# Side-chain swaps in a minibinder against HxlR

HxlR is a bacterial transcriptional activator of the helix-turn-helix type.

Target sequence: MVLNCKYEAVLEVLFGKWKTVILFNLFSNGTMRFSELQKAIPDITKKMLTHHLRELEYHDIVHREVYQQVPPKVEYSISAYGRSLLPVLLAMNEWGMAHGKHLTELYGEESGQ

The binding site lay on the target's helices and combined hydrophobic side chains with polar and charged ones. The binder was a 63-residue miniprotein of three helices.

Starting binder: SLPEVQRRANSALRRDPGREGRREAFRIAQDALEEAKRRGASEEELAILAFQSLYFGRLAAQQ

Co-folded model of the target and the binder:
Amino acid sequence: MVLNCKYEAVLEVLFGKWKTVILFNLFSNGTMRFSELQKAIPDITKKMLTHHLRELEYHDIVHREVYQQVPPKVEYSISAYGRSLLPVLLAMNEWGMAHGKHLTELYGEESGQ
Amino acid sequence: SLPEVQRRANSALRRDPGREGRREAFRIAQDALEEAKRRGASEEELAILAFQSLYFGRLAAQQ
């Protein structure tokens, strides 16, 4: 509780288990219903999924759309703002690949274990 | 396609949740990214495939 600030969302997105896998599914598959996300993440409970989706919606990374029908349809997608994460993720992957090559230069291929 | 890459990588994990399966899932994601680069895929597609590589790479680094 020492740092209860809005900036902390970046840490949960990049290093948190549930937020990361939720975003992975939405980026990979596009718009998804709650039940589709739950099926794609078999270890998540409804309570956990609800909690994380609400936080991602609060940060405007995920967009929630409710359709008035019976039963109501609720869909989740990456927001326009949420797509601003993509250049960061690309840069991280590029650095990670370059770092792997650097370690191979230093220690050979067995060092990566 | 992006959903297809995810399905293939996850299938590798389901067949073998251990070290070899995690490394295979990561290889699937990396190969998809390299193929997309050769194909001239959009910047958005490349970034999402990079995310898939980071995700599966993190799993492969676990002991």

The binder's third helix supplied most of the contacts, meeting target residues that included F24, F27, L86 and L89, while its first helix reached target F24, N25, S28 and N29. Each design was ranked against the best one so far, called the incumbent. All structures and binding effects were computed rather than measured, and may be mistaken.

## 1. A9P + R22P

The thing to know about A9P + R22P is that it left the predicted interaction with the target about the same. Neither position, in binder helices 1 and 2 respectively, had a steady target contact before or after. Proline tends to disturb helices, and binder L2 and Q6 did lose contacts, while binder R58 gained packing against target F15. The starting design remained the incumbent.

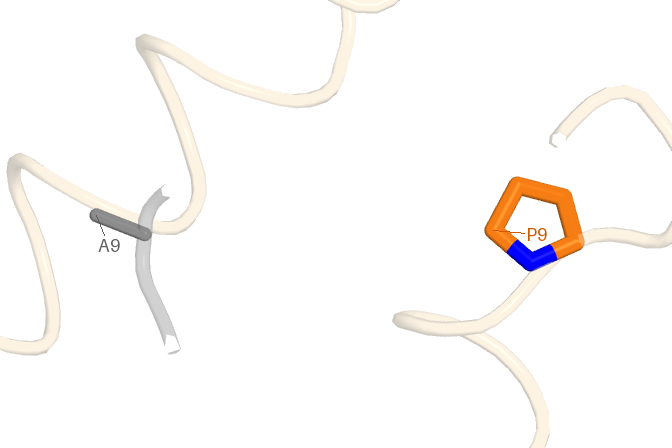
A9P, with the old binder laid onto the new pose, the old side chain gray and the new one orange; target residues, blue in other close-ups, are too distant to appear. Each close-up shows one of several predicted models, with close polar atoms joined by dashes; the text goes by what most predictions agree on, which may be fewer bonds.

## 2. L2R

The binder bearing L2R was predicted to engage the target about as tightly as the incumbent did. At the start of helix 1, arginine rested against target S28 just as leucine had, suggesting that this contact did not need a hydrophobic side chain. The swap was not kept.

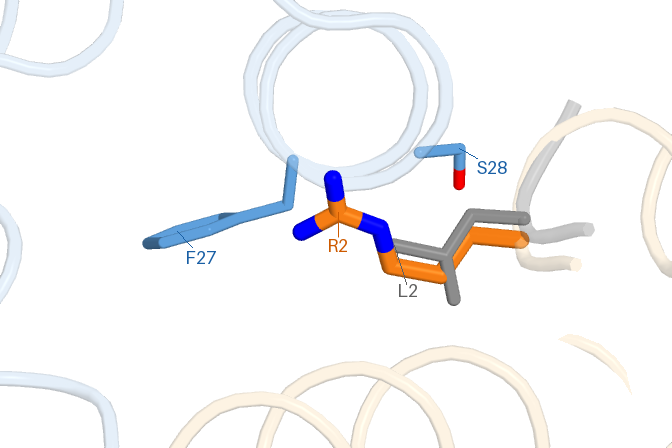
L2R beside target F27 and S28.

## 3. L54T

The L54T variant's modelled binding underperformed the incumbent's. The helix 3 leucine had packed against target L89, M92 and N93, and with threonine the binder could not be placed reliably. Shorter, more polar and less suited to a helix, threonine probably could not cover the same patch.

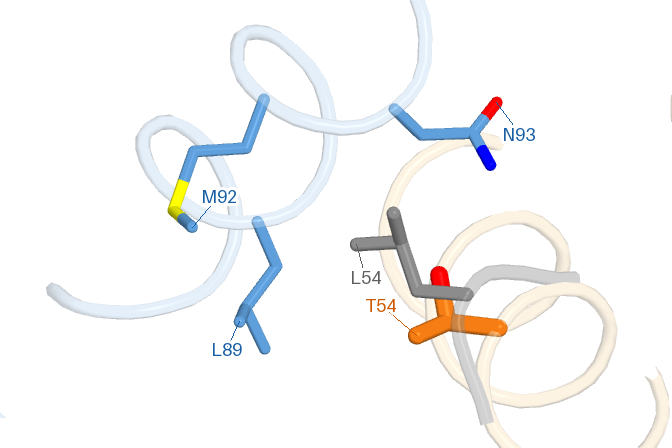
L54T with target L89, M92 and N93.

## 4. Y55E

Y55E weakened the predicted interaction with the target. The tyrosine, also in helix 3, had lain against target V21 and F24. The variant's position was uncertain, so its contacts could not be read, but a charged carboxylate was probably a poor substitute for an aromatic ring on that nonpolar surface.

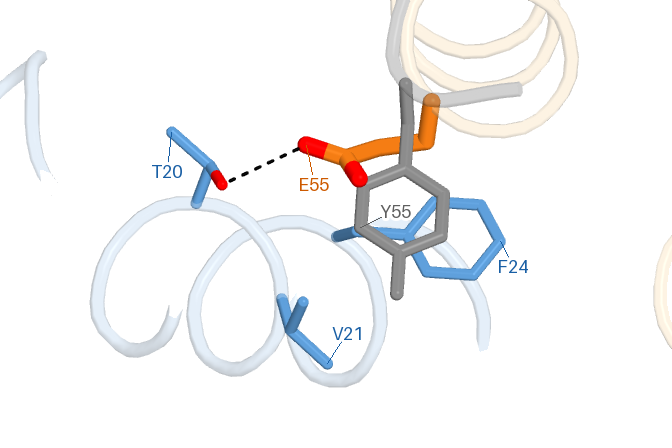
Y55E with target T20, V21 and F24.

## 5. Q6R

The binder bearing Q6R was expected to engage the target less tightly than the incumbent did. From helix 1, glutamine had touched target F24 and hydrogen-bonded to target N25 and N29. No dependable arrangement emerged for the variant. An amide can both donate and accept hydrogen bonds, whereas arginine's longer side chain only donates, which may have suited the two asparagines poorly.

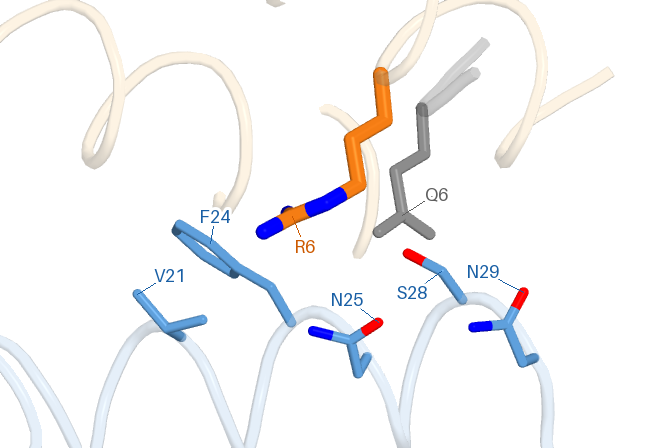
Q6R among target V21, F24, N25, S28 and N29.

## 6. E44D + F56Y

The E44D + F56Y variant outperformed the incumbent in predicted binding, and both helix 3 swaps were carried forward. Aspartate, one carbon shorter than glutamate, kept the salt bridge to target R83 and the packing against target L86. Tyrosine added a hydroxyl to the ring and stayed against target F24. The unchanged contacts did not explain the gain, and neither swap could be credited alone.

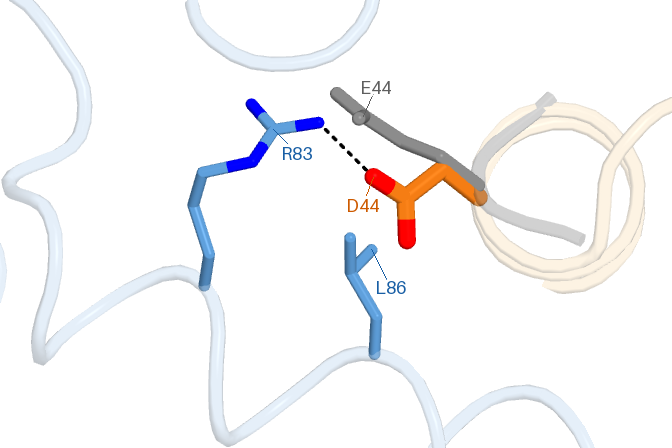
E44D beside target R83 and L86.

## 7. R23L + R58E

Together, R23L + R58E made no clear difference to the computed interaction, and the incumbent stayed. Binder position 23, in helix 2, had no steady target contact either way. In helix 3, glutamate gave up the arginine's hydrogen bond to the backbone of target F15. Binder S53 gained a hydrogen bond to target N93, while binder L54 lost its packing against target L89. The arginine's bond appeared dispensable, or its loss was offset.

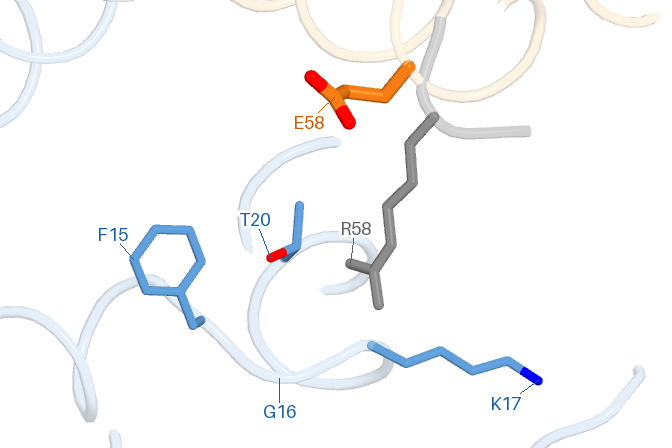
R58E with target F15, G16, K17 and T20.

## 8. A47G

The binder bearing A47G was predicted to engage the target far more tightly than the incumbent did, and it took over that role. Alanine had packed against target L86, whereas glycine only grazed target L86, L89 and L90. Next door, binder L46 gained contact with target L90. Glycine usually costs helix stability, but removing the methyl group may have let helix 3 settle closer to these leucines.

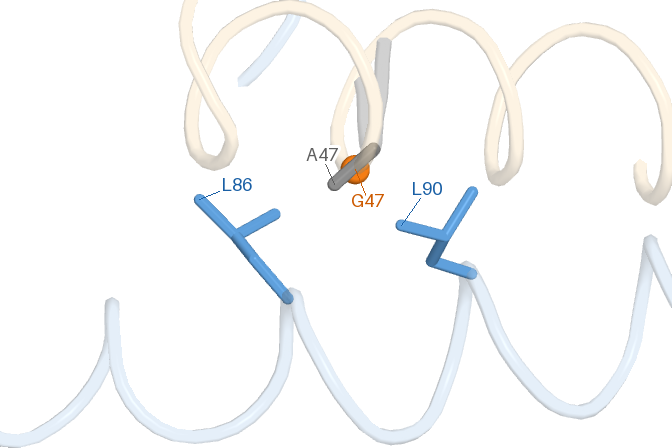
A47G facing target L86 and L90.

## 9. F51N + Q63M

The F51N + Q63M variant's computed binding fell far below the incumbent's, and no trustworthy complex was obtained. Binder F51 had reached from helix 3 to target T20, L23, F24, F27 and L89, while Q63, at the binder's tail, had no steady partner. Replacing that ring with a small polar amide was the likelier cause, although the swaps were not tested separately.

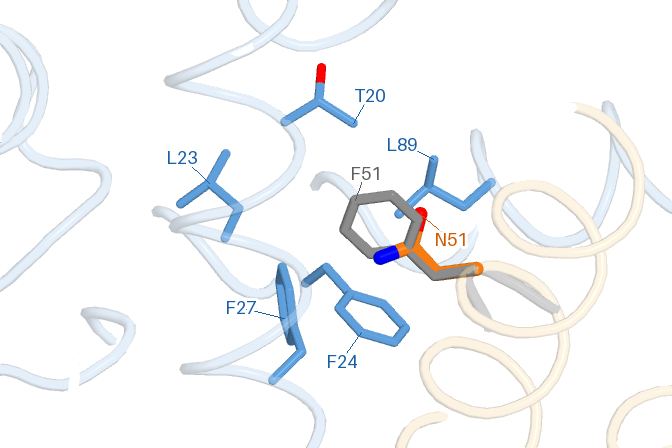
F51N, with the variant laid onto the earlier design's pose, among target T20, L23, F24, F27 and L89.

## 10. P3R

The thing to know about P3R is that it left the modelled binding essentially unchanged. The helix 1 proline had only brushed target S28 and N29. With arginine, the main chain hydrogen-bonded to that of target S28, and the residue also packed against target N29 and bonded to its backbone. Such bonds may merely have replaced bonds to water. The swap was not kept.

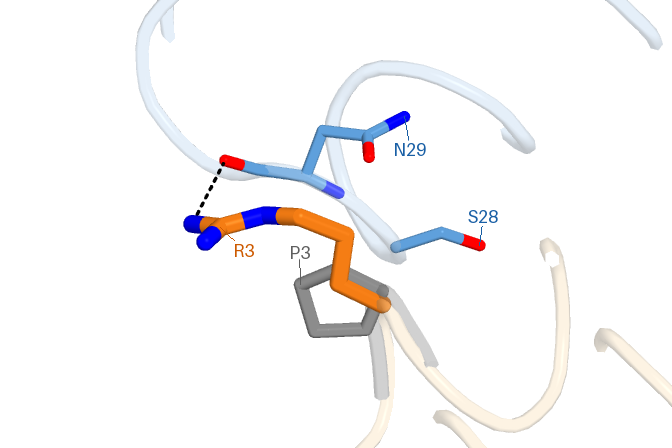
P3R beside target S28 and N29.

## 11. D44I + A50L

The binder bearing D44I + A50L was predicted to hold the target far less tightly than the incumbent did, and its placement was unreliable. In helix 3, D44 had paired with target R83 and touched target L86, and A50 had sat against target L90 and N93. Isoleucine could not form a salt bridge, and leucine may have been too bulky for the alanine's space. This design alone could not separate the two effects.

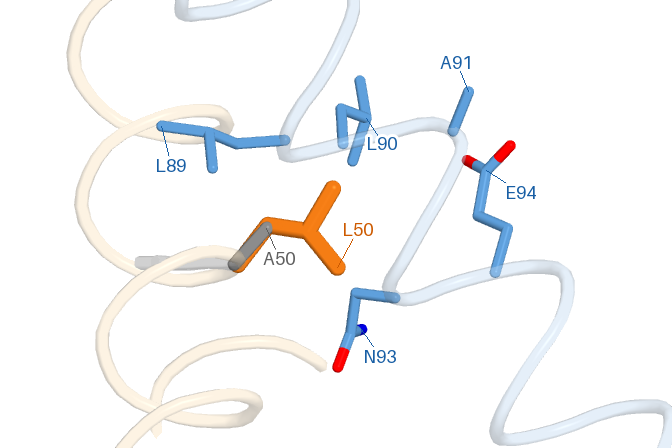
A50L, with the variant laid onto the earlier design's pose, near target L89, L90, A91, N93 and E94.

## 12. G47V

The G47V variant's predicted binding underperformed the incumbent's by a wide margin. Where glycine had made only glancing contact, valine pressed against target F27, R83 and L86. Binder E43 and L46 gained contact with target L86, and binder L33 with target N93. However, binder L2 left target S28, and binder Q6 lost its hydrogen bonds to target N25 and N29. The branched side chain plausibly acted as a wedge, tipping helix 1 away.

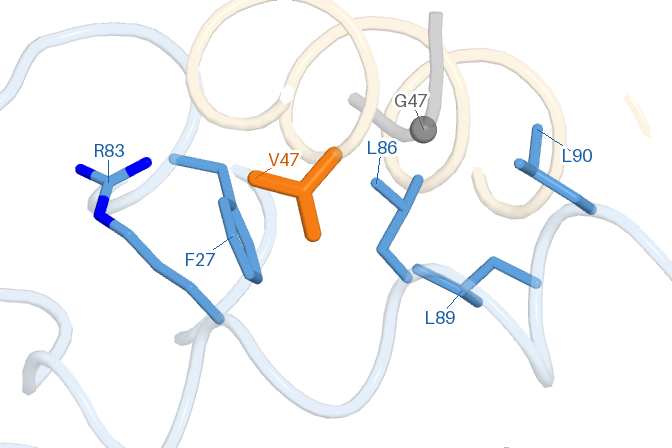
G47V among target F27, R83, L86, L89 and L90.

## 13. R23H + Q52N

R23H + Q52N greatly weakened the computed interaction. Binder position 23 still had no steady target contact. In helix 3, asparagine retained the glutamine's packing against target F24 and its hydrogen bond to target S28, though binder L2 lost touch with that serine. The shorter amide may have strained the fit, but the contacts did not explain so large a drop, and neither swap was isolated.

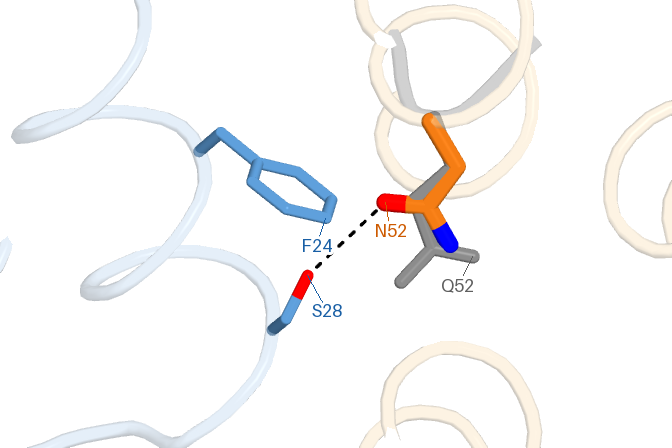
Q52N beside target F24 and S28.

## 14. E34D + R58K

The binder bearing E34D + R58K was expected to engage the target about as tightly as the incumbent, which stayed. In helix 2, shortening the acid removed a faint contact with target M97. In helix 3, arginine had by now only skimmed target F15 and G16, and lysine skimmed F15 alone. Both swaps preserved charge at marginal positions, so probably little was at stake.

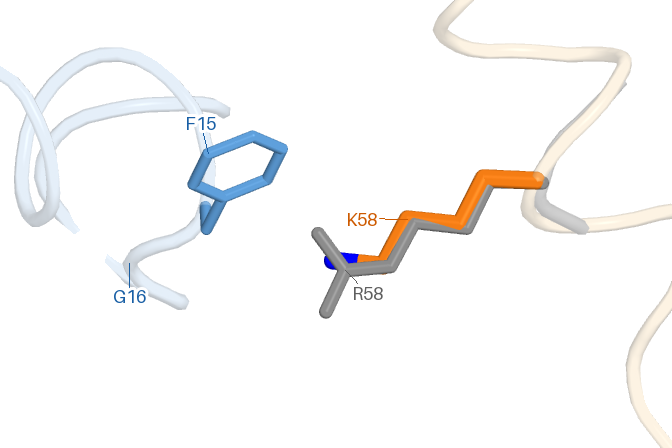
R58K near target F15 and G16.

## 15. I48A + Y56W

The I48A + Y56W variant's modelled binding fell short of the incumbent's. The helix 3 isoleucine had packed against target F27 and L86, which alanine scarcely reached, while tryptophan kept the tyrosine's contact with target F24. Binder P3 gained packing against target S28, and binder S53 a hydrogen bond to target N93. Lost hydrophobic packing at position 48 was a plausible cause, though the larger ring may have contributed.

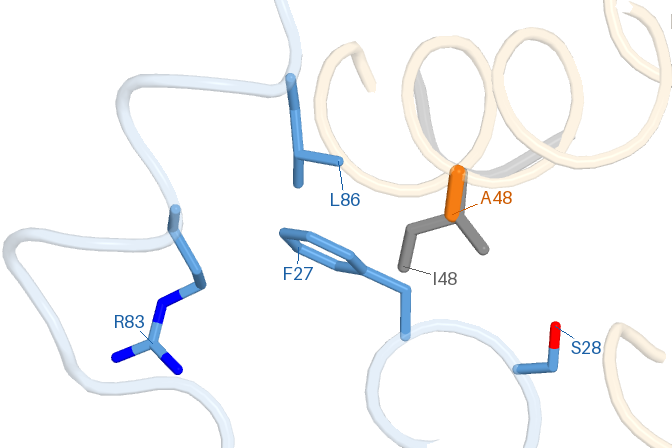
I48A with target F27, S28, R83 and L86.

## 16. D44I

On its own, D44I weakened the predicted interaction. Isoleucine kept the packing against target L86 but lost the salt bridge to target R83, which both acids had formed, suggesting that the charge mattered. The drop was smaller than for D44I + A50L against the same incumbent, so A50L probably carried a cost of its own.

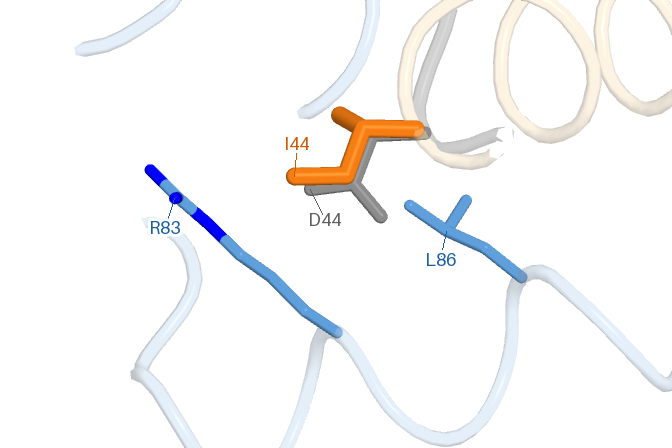
D44I beside target R83 and L86.

## 17. L2P

The binder bearing L2P was predicted to engage the target more tightly than the incumbent did, and the swap was kept. Proline rested against target S28, as leucine and arginine both had, so the contacts did not account for the gain. Proline is well tolerated at the beginning of a helix, and its ring may have stiffened this end of the binder.

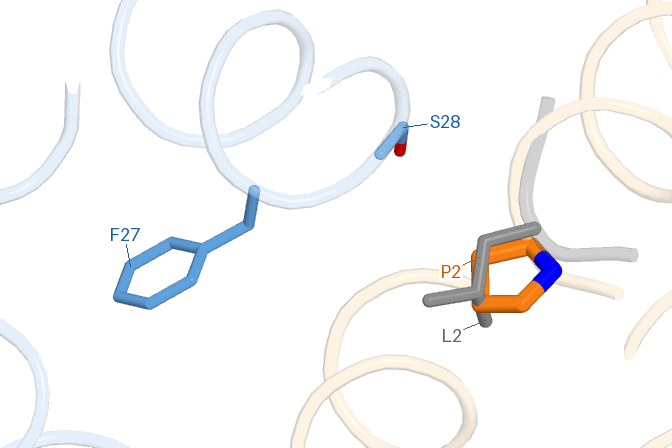
L2P beside target F27 and S28.

## The final design and what the target wants

The best design carried L2P + E44D + A47G + F56Y and ranked far above the start in predicted binding. Its interface was modelled with confidence and included a salt bridge from binder K37, in helix 2, to target E94, which no swap tested.

Final binder: SPPEVQRRANSALRRDPGREGRREAFRIAQDALEEAKRRGASEDELGILAFQSLYYGRLAAQQ

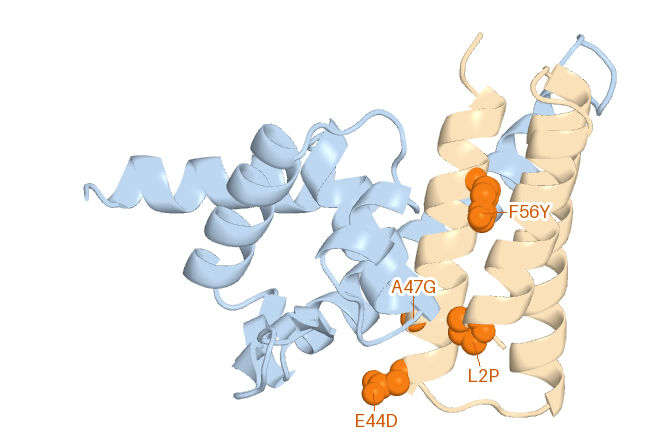
The whole final complex, with the target pale blue, the binder pale orange and the side chains that differ from the start as orange spheres.

The predictions favored a hydrophobic face on binder helix 3, with leucine at 54 against target L89 and M92, and tyrosine at 55 against target V21 and F24. Paired swaps suggested, less directly, keeping the binder's aromatic F51, its bulky I48 and the full reach of Q52. Other positions on that face appeared to need little bulk: glycine ranked best at 47, and alanine seemed preferable to leucine at 50.

Around this core, the predictions favored glutamine at binder position 6 for target N25 and N29, an acid at binder position 44 for target R83, and proline at binder position 2. Aspartate at 44 and tyrosine at 56 were supported as an improvement only together. Binder positions 3, 34 and 58 tolerated the swaps tried.

The predictions argued against polar replacements on the hydrophobic face, added bulk at 47 and probably 50, arginine at 6, and loss of the charge at 44. Extra contacts alone were no guarantee of tighter predicted binding.